Notes on a nanobody against an Hpt domain protein

The target is an Hpt domain-containing protein from Silvibacterium; the sequence used may be one domain of it.

Target sequence: MTDPTAQEKIAQALRGIWISSRATLEERISVLTQAGQALAAGTLDDSLRQQAESAAHKLAGVLGTFGMPRGSALASQLEQALGNEKSNDRHAEVQQWLVELREEMAAQDRRCA
Starting nanobody, with both chains numbered sequentially from their first residue: DVQLVESGGGLVHPGGSLRLSCAASGRVFSNFIAGWFRQAPGKDREFVAAILGAIPFTYYADSVQGRFTISRDNDKNSVYLQMNSLKPEDTAVYYCAAIEVKYPEFLLPFEVYWGRGTQVTVSS

This is the structural model for those sequences.
Amino acid sequence: MTDPTAQEKIAQALRGIWISSRATLEERISVLTQAGQALAAGTLDDSLRQQAESAAHKLAGVLGTFGMPRGSALASQLEQALGNEKSNDRHAEVQQWLVELREEMAAQDRRCA
Amino acid sequence: DVQLVESGGGLVHPGGSLRLSCAASGRVFSNFIAGWFRQAPGKDREFVAAILGAIPFTYYADSVQGRFTISRDNDKNSVYLQMNSLKPEDTAVYYCAAIEVKYPEFLLPFEVYWGRGTQVTVSS
Repeated sequence: MTDPTAQEKIAQALRGIWISSRATLEERISVLTQAGQALAAGTLDDSLRQQAESAAHKLAGVLGTFGMPRGSALASQLEQALGNEKSNDRHAEVQQWLVELREEMAAQDRRCA
Repeated sequence: DVQLVESGGGLVHPGGSLRLSCAASGRVFSNFIAGWFRQAPGKDREFVAAILGAIPFTYYADSVQGRFTISRDNDKNSVYLQMNSLKPEDTAVYYCAAIEVKYPEFLLPFEVYWGRGTQVTVSS
């Protein structure tokens, strides 16, 4: 049986957790942005590819926990495209997914404001 | 469903330490936002600490920041609360919580699974 006062306190805590984690999440998205730019330029090296793969993997997990299945799915698609294949053919998809991922982040930011 | 069992409560003097444990069964704890809440007599249940994510993000109530540390052991499907520098105002029943945030994208639509609670008493 859910206590309405406890529900409100939990909601406040969830918003606080999102706000406090946001800088770290932005750092991870920044790594993906850099990798996407390098992919488009044909300059994505193995080091940045591995960093992007790791950042995307961590994003997929944590966004799923925050109840953001679309954000999590976008992060997983970025993980595959940036981590597993050397292909300039995918740079347009990566850019579109980054735009959509940032939209998901902004929507959650608004819900937590 | 997930079942949560807290342990580690007790009576300590001010300045003392306790370590609370919360073991989960039925579902994997790492798929939840895990947290600790507390309730003193006559007061509303209040947030203490939360942990989530693979490299864990942690978040603390201002009143416990720097004194309490939340941690997780995925192999034991457990969450812990290390409580140091305890004060009489920390006296409460401490509840472990597993919070499942539901789609659609409102944090308010969520399910919470609670443990039965463990008493912490800080007294001279």

Every structure here is computed, and each outcome reflects a predicted interface score, not a measured affinity.

Round 1. The starting design is the first working design, and it takes four mutations: Leu52 to Tyr, Gly53 to Ser and Phe57 to Trp in CDR2, and Phe110 to His in CDR3. Predicted affinity decreases sharply, so the starting design stays. Before the change, Leu52 packs on target Ile17, Val62, Thr65 and Phe66, Phe57 on Ser21, Thr24, Leu25 and Val62, and Phe110 on Gln7, Ile10, Ala11 and Leu14. The variant has no reliably placed interface, so no new contacts can be read. One plausible factor is the more polar His110 replacing Phe in a largely hydrophobic patch.

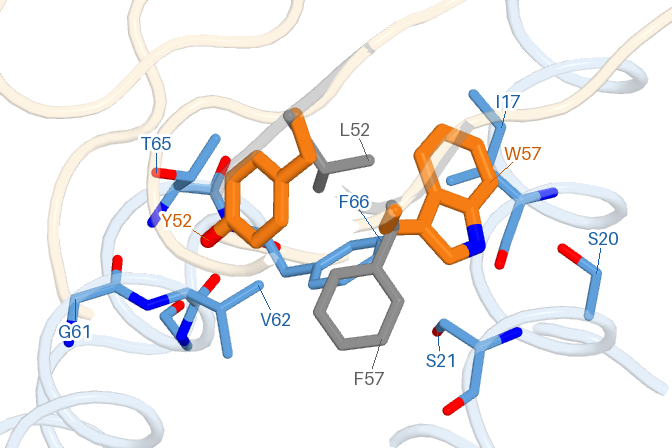
Phe57 to Trp and Leu52 to Tyr, with the variant laid onto the earlier design's pose, old side chains gray, new ones orange, and target residues including Ile17, Val62 and Phe66 blue. Each close-up shows one of several predicted models, with close polar atoms joined by dashes; the text goes by what most predictions agree on, which may be fewer bonds.

Round 2. The mutations are Leu52 to Trp and Tyr59 to Ser in CDR2, with Ile99 to Gln and Glu105 to Gln in CDR3. This set also brings a large decrease in predicted affinity, and the starting design is kept. There, Tyr59 packs on target Gly16, Ile17 and Ser20, Ile99 packs on Ile10 and Leu14, and Glu105 forms a salt bridge with Arg111. The model again finds no dependable pose. Neutral Gln105 cannot keep a salt bridge, which may contribute, but four changes at once leave the cause open.

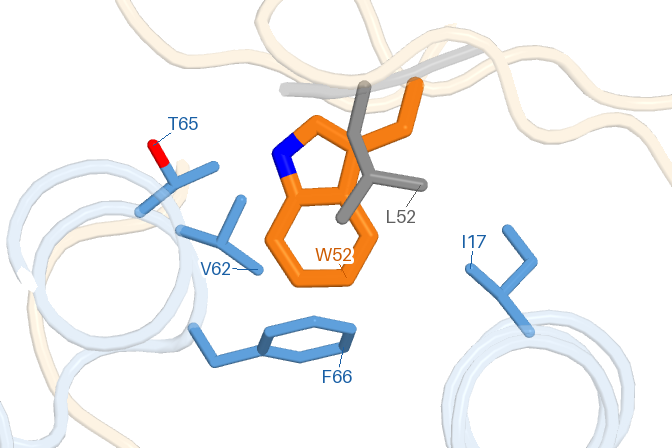
Leu52 to Trp, beside target residues Ile17, Val62, Thr65 and Phe66.

Round 3. Here Ile33 in CDR1 becomes Ser, Gly53 and Phe57 in CDR2 become Val and Asp, and Phe110 in CDR3 becomes Ser. Predicted affinity falls steeply, and the working design does not change. In it, Ile33 packs on target Leu14 and Thr65, while Gly53 only grazes Val62. The variant's placement is too uncertain to show what replaces these contacts. Three hydrophobic side chains give way to polar or charged ones, probably a poor match for the nonpolar residues they had been covering.

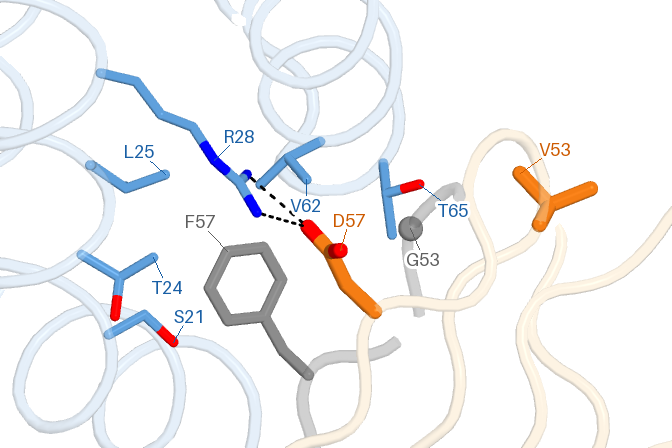
Phe57 to Asp and Gly53 to Val, near target residues Ser21, Thr24, Leu25 and Val62.

Round 4. Leu52 to Asn and Phe57 to Val in CDR2 are combined with Val101 to Ile in CDR3. Predicted affinity increases, and this variant becomes the working design. Asn52 gives up the packing of Leu52 for a hydrogen bond to target Thr65. Val57 is smaller than Phe and now packs on Ser20 and Ser21. Ile101 keeps the contacts Val101 had with Phe66 and Gly67 and adds Leu14. The slightly larger hydrophobic side chain at 101 may help, although the round cannot separate it from its two companions.

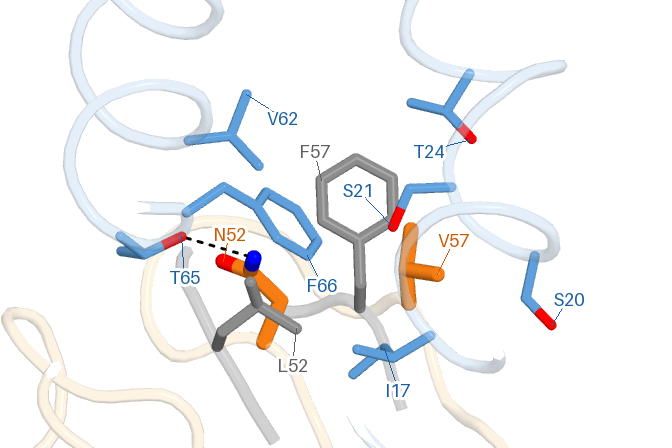
Phe57 to Val and Leu52 to Asn, with target residues including Ser20, Ser21, Val62 and Thr65.

Round 5. Three mutations enter the new working design: Ile33 to Met in CDR1, Tyr59 to Leu in CDR2 and Ile101 to Phe in CDR3. A sharp decrease in predicted affinity follows, and the round 4 design remains. In that design, Ile33 packs on target Leu14, Ile17, Thr65 and Phe66, and Tyr59 on Ala13, Gly16 and Ile17. No trustworthy pose emerges for the variant. All three replacements are hydrophobic, so loss of greasy character is not the obvious explanation; the bulk of Phe101 may be too much for its site.

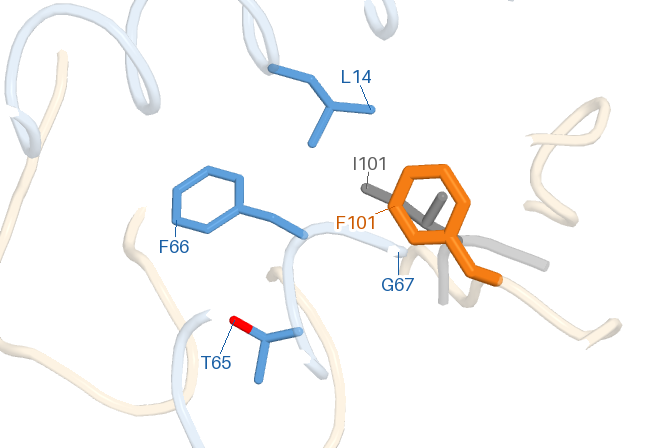
Ile101 to Phe, shown with target residues Leu14, Thr65, Phe66 and Gly67.

Round 6. The mutations are Ile55 to Phe and Val57 to Trp in CDR2, and Leu108 to Val in CDR3. Again predicted affinity drops by a large margin, leaving the round 4 design in place. This time the new contacts are visible. Phe55 packs on target Lys58, Gly61 and Val62, where Ile55 had packed on Thr24 and Val62. Trp57 reaches Thr24, Leu25, Arg28 and Val62 but leaves Ser20 and Ser21. Elsewhere, Ile33 loses Leu14. The larger aromatic side chains gain neighbors, so the contacts alone do not account for the size of the fall.

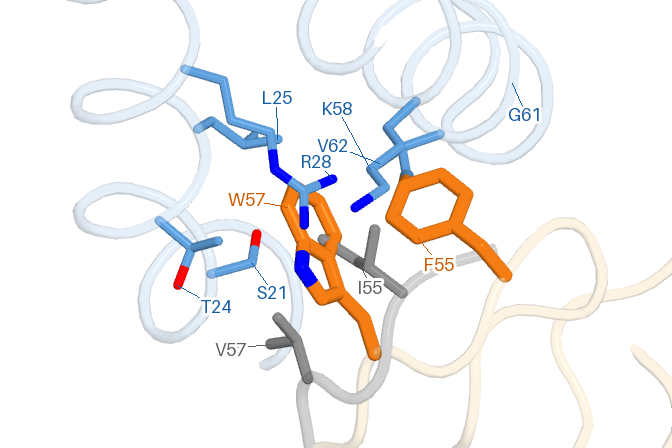
Val57 to Trp and Ile55 to Phe, near target residues Thr24, Leu25, Arg28, Lys58 and Val62.

Round 7. All three mutations lie in CDR3: Tyr103 to Ser, Leu107 to Thr and Leu108 to Gln. Predicted affinity rises, and the variant is carried forward. The old side chains make only light contact, Tyr103 with target Gly67, Leu107 with Arg15 and Leu108 with Gln7. Ser103 and Thr107 are also peripheral, while the backbone of residue 108 now hydrogen-bonds to Gln7. Smaller or more polar side chains may suit these lightly buried positions, since little hydrophobic packing is given up.

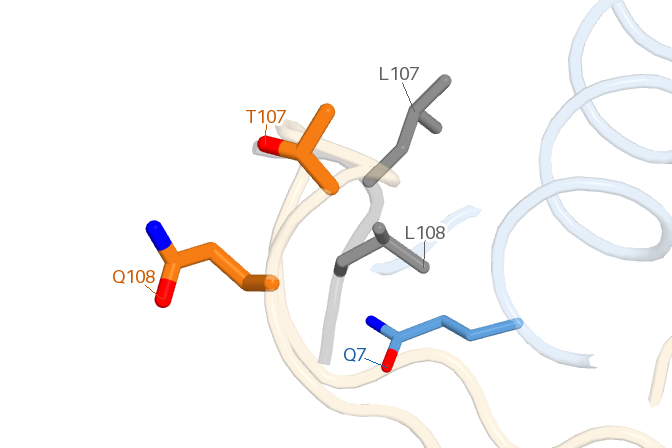
Leu107 to Thr and Leu108 to Gln, with the old binder laid onto the new pose beside target residue Gln7.

Round 8. Asn52 to Leu, Gly53 to Val and Ala54 to Leu change CDR2, while Phe106 to Gly changes CDR3. Predicted affinity increases once more, and this becomes the working design. Leu52 trades the hydrogen bond to target Thr65 for packing on Ile17, Val62 and Phe66. Leu54 keeps Val62 and adds Gly61; Val53 has no steady contact. Gly106 abandons target Ala11, Leu14, Arg15 and Cys112, and the binder's Gln108 loses its backbone hydrogen bond to Gln7. The added hydrophobic packing in CDR2 may outweigh these losses.

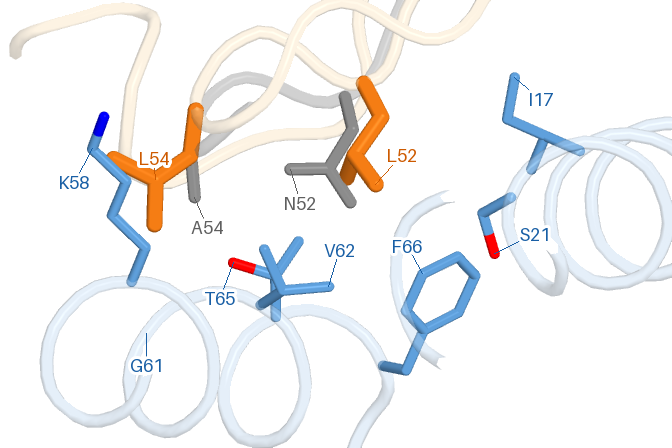
Asn52 to Leu and Ala54 to Leu, with target residues including Ile17, Gly61, Val62 and Phe66.

Round 9. Val57 to Trp, Thr58 to Val and Tyr59 to Glu fall in CDR2, and Ile99 to Leu in CDR3. Predicted affinity decreases greatly, and the round 8 design is retained. In it, Val57 packs on target Ser20 and Ser21, Thr58 brushes Ser20, Tyr59 packs on Gly16 and Ile17, and Ile99 on Ile10 and Leu14. The variant cannot be placed with confidence. Glu59 puts a negative charge where an aromatic ring had covered Ile17, a likely though unisolated problem.

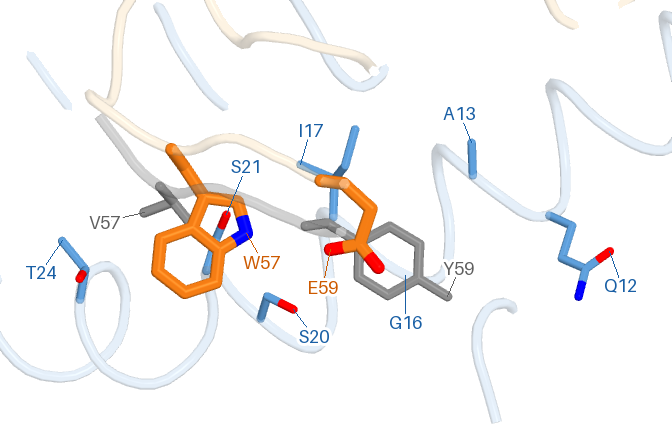
Val57 to Trp and Tyr59 to Glu, near target residues Gly16, Ile17, Ser20 and Ser21.

Round 10. Val28 to Ser and Phe32 to Asp alter CDR1, and Glu100 to Arg alters CDR3. Predicted affinity is essentially unchanged, and the round 8 design stays. Positions 28 and 100 have no steady contact with the target before or after, and residue 32 touches Thr65 only lightly in both versions. Nearby, the backbone of Asn31 gains a hydrogen bond to Thr65. With so little contact at the mutated sites, changes of polarity or charge probably cost little there.

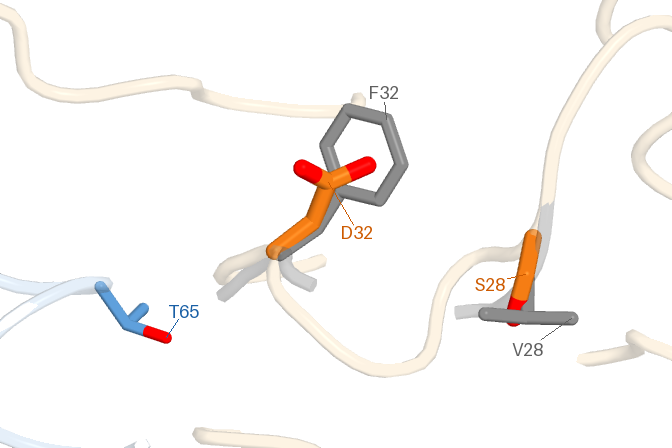
Phe32 to Asp and Val28 to Ser, with target residue Thr65.

Round 11. The mutations are Asn31 to Tyr in CDR1, Thr58 to Ala in CDR2 and Ile99 to Leu in CDR3. Predicted affinity decreases, though less severely than in round 9, and the working design holds. Tyr31 and Ala58 keep the light contacts of their predecessors, with target Thr65 and Ser20. Leu99 still packs on Leu14 but no longer on Ile10. Since Ile and Leu are equal in size and similarly nonpolar, that lost contact is the clearest clue, not proof.

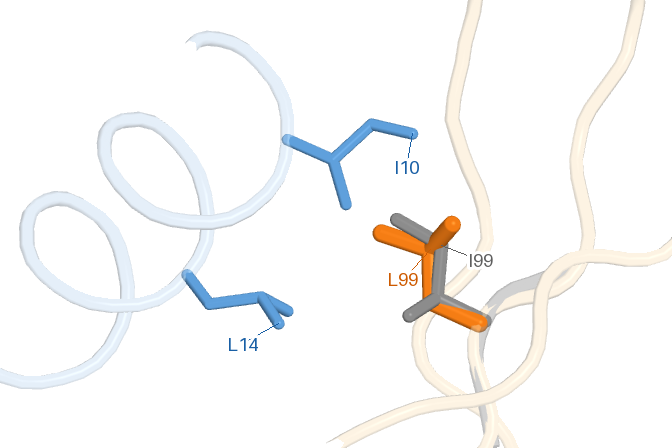
Ile99 to Leu, beside target residues Ile10 and Leu14.

Round 12. Ile51 to Leu, Leu54 to Ser and Thr58 to Ile all fall in CDR2. The result is a large decrease in predicted affinity, so the round 8 design continues. Leu54 had packed on target Gly61 and Val62; Ser54 only skims Arg28 and Val62. Leu51 and Ile58 lose the slight contacts made by Ile51 with Ile17 and by Thr58 with Ser20. Small, polar Ser54 probably offers too little hydrophobic surface, though its two companions may also contribute.

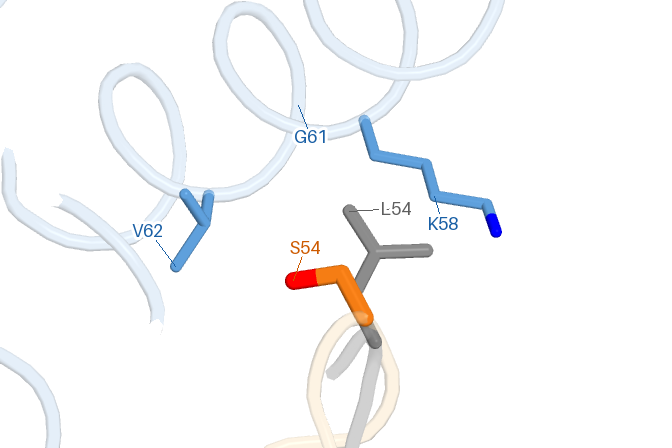
Leu54 to Ser, with target residues Lys58, Gly61 and Val62.

Round 13. Asn31 to Ser in CDR1 joins Ile51 to Thr and Leu52 to Gly in CDR2. Predicted affinity stays about level, and the working design is not replaced. Gly52 has no side chain to pack on target Val62 and Phe66 and merely touches Ile17. Ile33 also loses Ile17, Thr65 and Phe66. In partial exchange, Ala50 packs on Ile17 and Val53 on Thr65. The contact list would suggest a loss, so it does not fully explain this result.

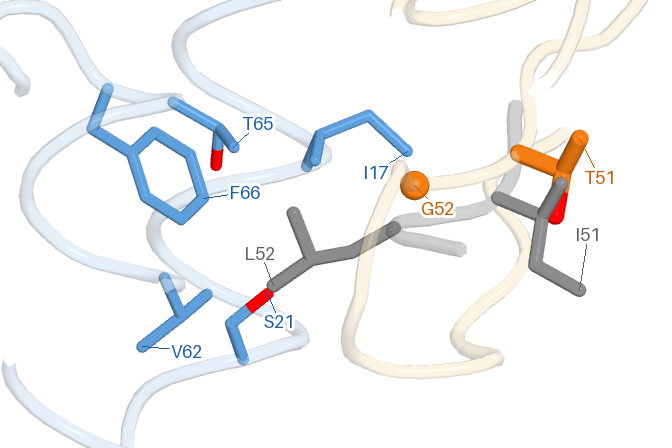
Leu52 to Gly and Ile51 to Thr, near target residues Ile17, Val62, Thr65 and Phe66.

Round 14. The mutations are Ile33 to Gly in CDR1, Ile51 to Phe and Val57 to Ser in CDR2, and Ile101 to Thr in CDR3. Predicted affinity plunges, and the round 8 design is kept. There, Ile33 packs on target Leu14, Ile17, Thr65 and Phe66, and Ile101 on Leu14, Phe66 and Gly67. The variant yields no dependable pose. Gly33 and Thr101 both reduce hydrophobic surface facing these residues, which may be part of the reason.

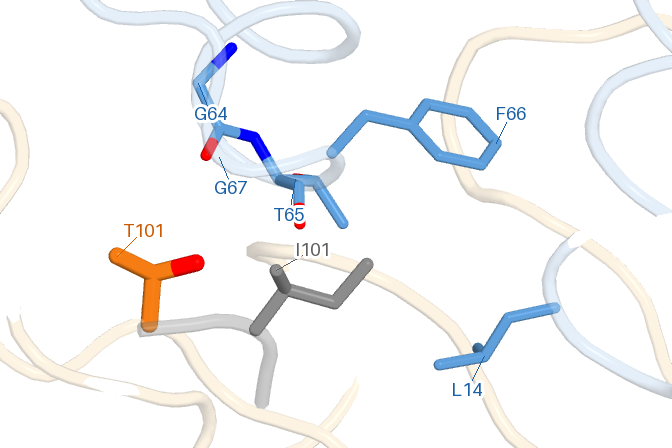
Ile101 to Thr, with the variant laid onto the earlier design's pose near target residues Leu14, Phe66 and Gly67.

Round 15. CDR1 receives Asn31 to Thr and Ile33 to Glu, CDR2 receives Leu52 to Val, and CDR3 receives Gln108 to Tyr. Predicted affinity goes down, and the working design remains. Glu33 still packs on target Leu14 and gains a hydrogen bond to Thr65, but gives up Ile17 and Phe66. Val52 loses Val62, while Tyr108 only brushes Ala11, Leu14 and Arg15. A charged side chain at 33 is probably ill suited to its nonpolar neighbors, even with the new hydrogen bond.

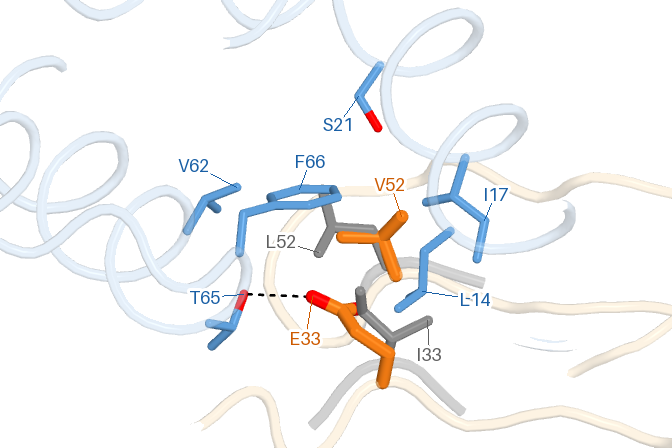
Leu52 to Val and Ile33 to Glu, with target residues including Leu14, Ile17, Thr65 and Phe66.

Round 16. Four CDR2 mutations are made together: Ile51 to Leu, Leu52 to Val, Ile55 to Val and Tyr59 to Lys. Predicted affinity decreases sharply, and the round 8 design stands. Val52 retains target Phe66 but loses Ile17 and Val62. Val55 exchanges Leu25 for Ser21, and Lys59 keeps Ile17 but not Gly16. Shorter hydrophobic side chains at 52 and 55, plus a charge at 59, may together weaken the packing.

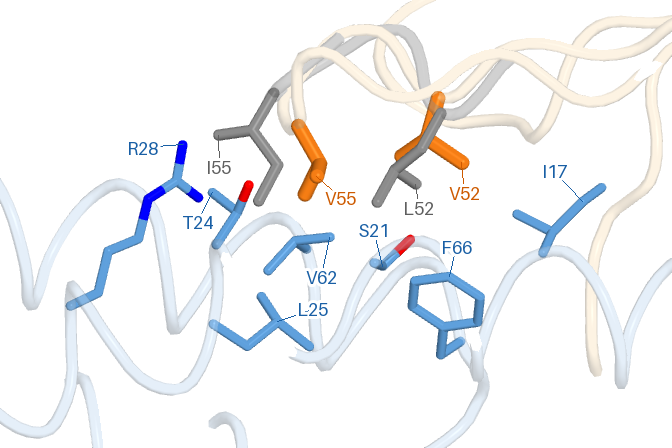
Ile55 to Val and Leu52 to Val, near target residues Ile17, Thr24, Leu25, Val62 and Phe66.

Round 17. The set is Asn31 to Tyr in CDR1, Leu52 to Ser in CDR2 and Ile99 to Arg in CDR3. A steep decrease in predicted affinity results, with no change of working design. The whole binder shifts on the target. Ser52 packs only on Ile17, and Ile33 loses Thr65 and Phe66, while Phe32 picks up both. Arg99 still packs on Ile10 and Leu14, so contact alone is not enough; its positive charge is probably unwelcome beside those nonpolar residues.

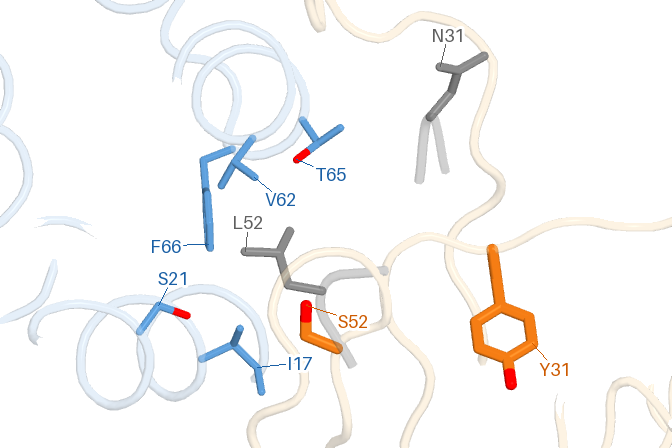
Leu52 to Ser and Asn31 to Tyr, with target residues including Ile17, Val62, Thr65 and Phe66.

Round 18. Ala50 to His, Ile51 to Lys, Leu54 to Phe and Tyr59 to Trp all change CDR2. Predicted affinity decreases by a wide margin, and the round 8 design is again retained. His50 packs on target Ile17, and Phe54 keeps Gly61 and Val62 while its backbone hydrogen-bonds to Arg28. Yet Trp59 moves from Gly16 and Ile17 to Ser20, Leu52 loses Val62, and Ile99 loses Ile10. The added bulk may disturb neighboring contacts, though no single mutation can be blamed.

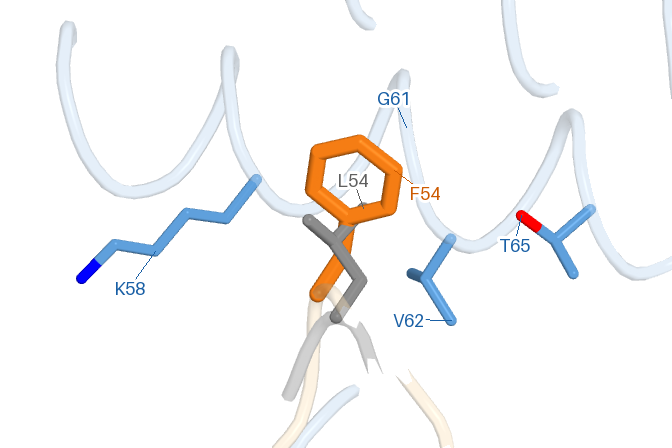
Leu54 to Phe, beside target residues Lys58, Gly61, Val62 and Thr65.

The overall best is the round 8 design. Its predicted affinity is far above that of the starting design, although confidence in its modelled interface is only moderate.

Final nanobody sequence: DVQLVESGGGLVHPGGSLRLSCAASGRVFSNFIAGWFRQAPGKDREFVAAILVLIPVTYYADSVQGRFTISRDNDKNSVYLQMNSLKPEDTAVYYCAAIEIKSPEGTQPFEVYWGRGTQVTVSS

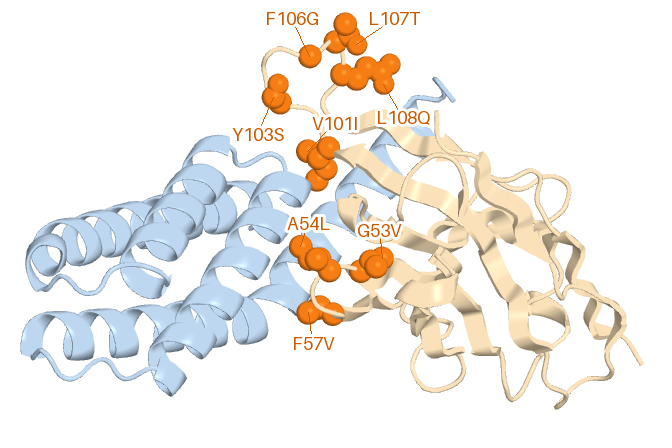
The whole final complex, with the target pale blue, the binder pale orange, and side chains that differ from the start as orange spheres.

What this target wants from a binder

The predictions favor a hydrophobic surface against target Ile10, Leu14, Ile17, Val62 and Phe66. In the binder, Ile33, Ile99, Ile101 and Phe110 carry much of it, alongside Leu54 and Ile55 in CDR2. Polar or charged replacements at 33, 99 and 110 appear only in losing rounds, as do Phe and Thr at 101. Even close relatives do poorly: Met at 33, Leu at 99 and Val at 55 all accompany decreases, though never alone.

Tyr59 seems best left as it is, since Ser, Leu, Glu, Lys and Trp all appear in sharp decreases. At 57, compact Val is favored beside target Ser20 and Ser21; Trp, Asp and Ser accompany large losses. At 54, Leu looks better than Ser or Phe.

Position 52 is less clear. Leu is in the best design, but Asn arrives with a gain and Gly with no real change, while Tyr, Trp, Val and Ser accompany losses. Its packing may therefore be helpful without being essential.

At the edge of CDR3, the predictions accept Ser103, Gly106, Thr107 and Gln108, so extra hydrophobic bulk is not clearly needed there. Positions 28, 32 and 100 tolerate polar or charged residues as a group. The framework contacts from Phe37, Asp44, Phe47, Val112 and Trp114 were never mutated, so their importance remains untested. Overall, the predictions favor keeping the central hydrophobic side chains, avoiding charge among them, and adding bulk only cautiously.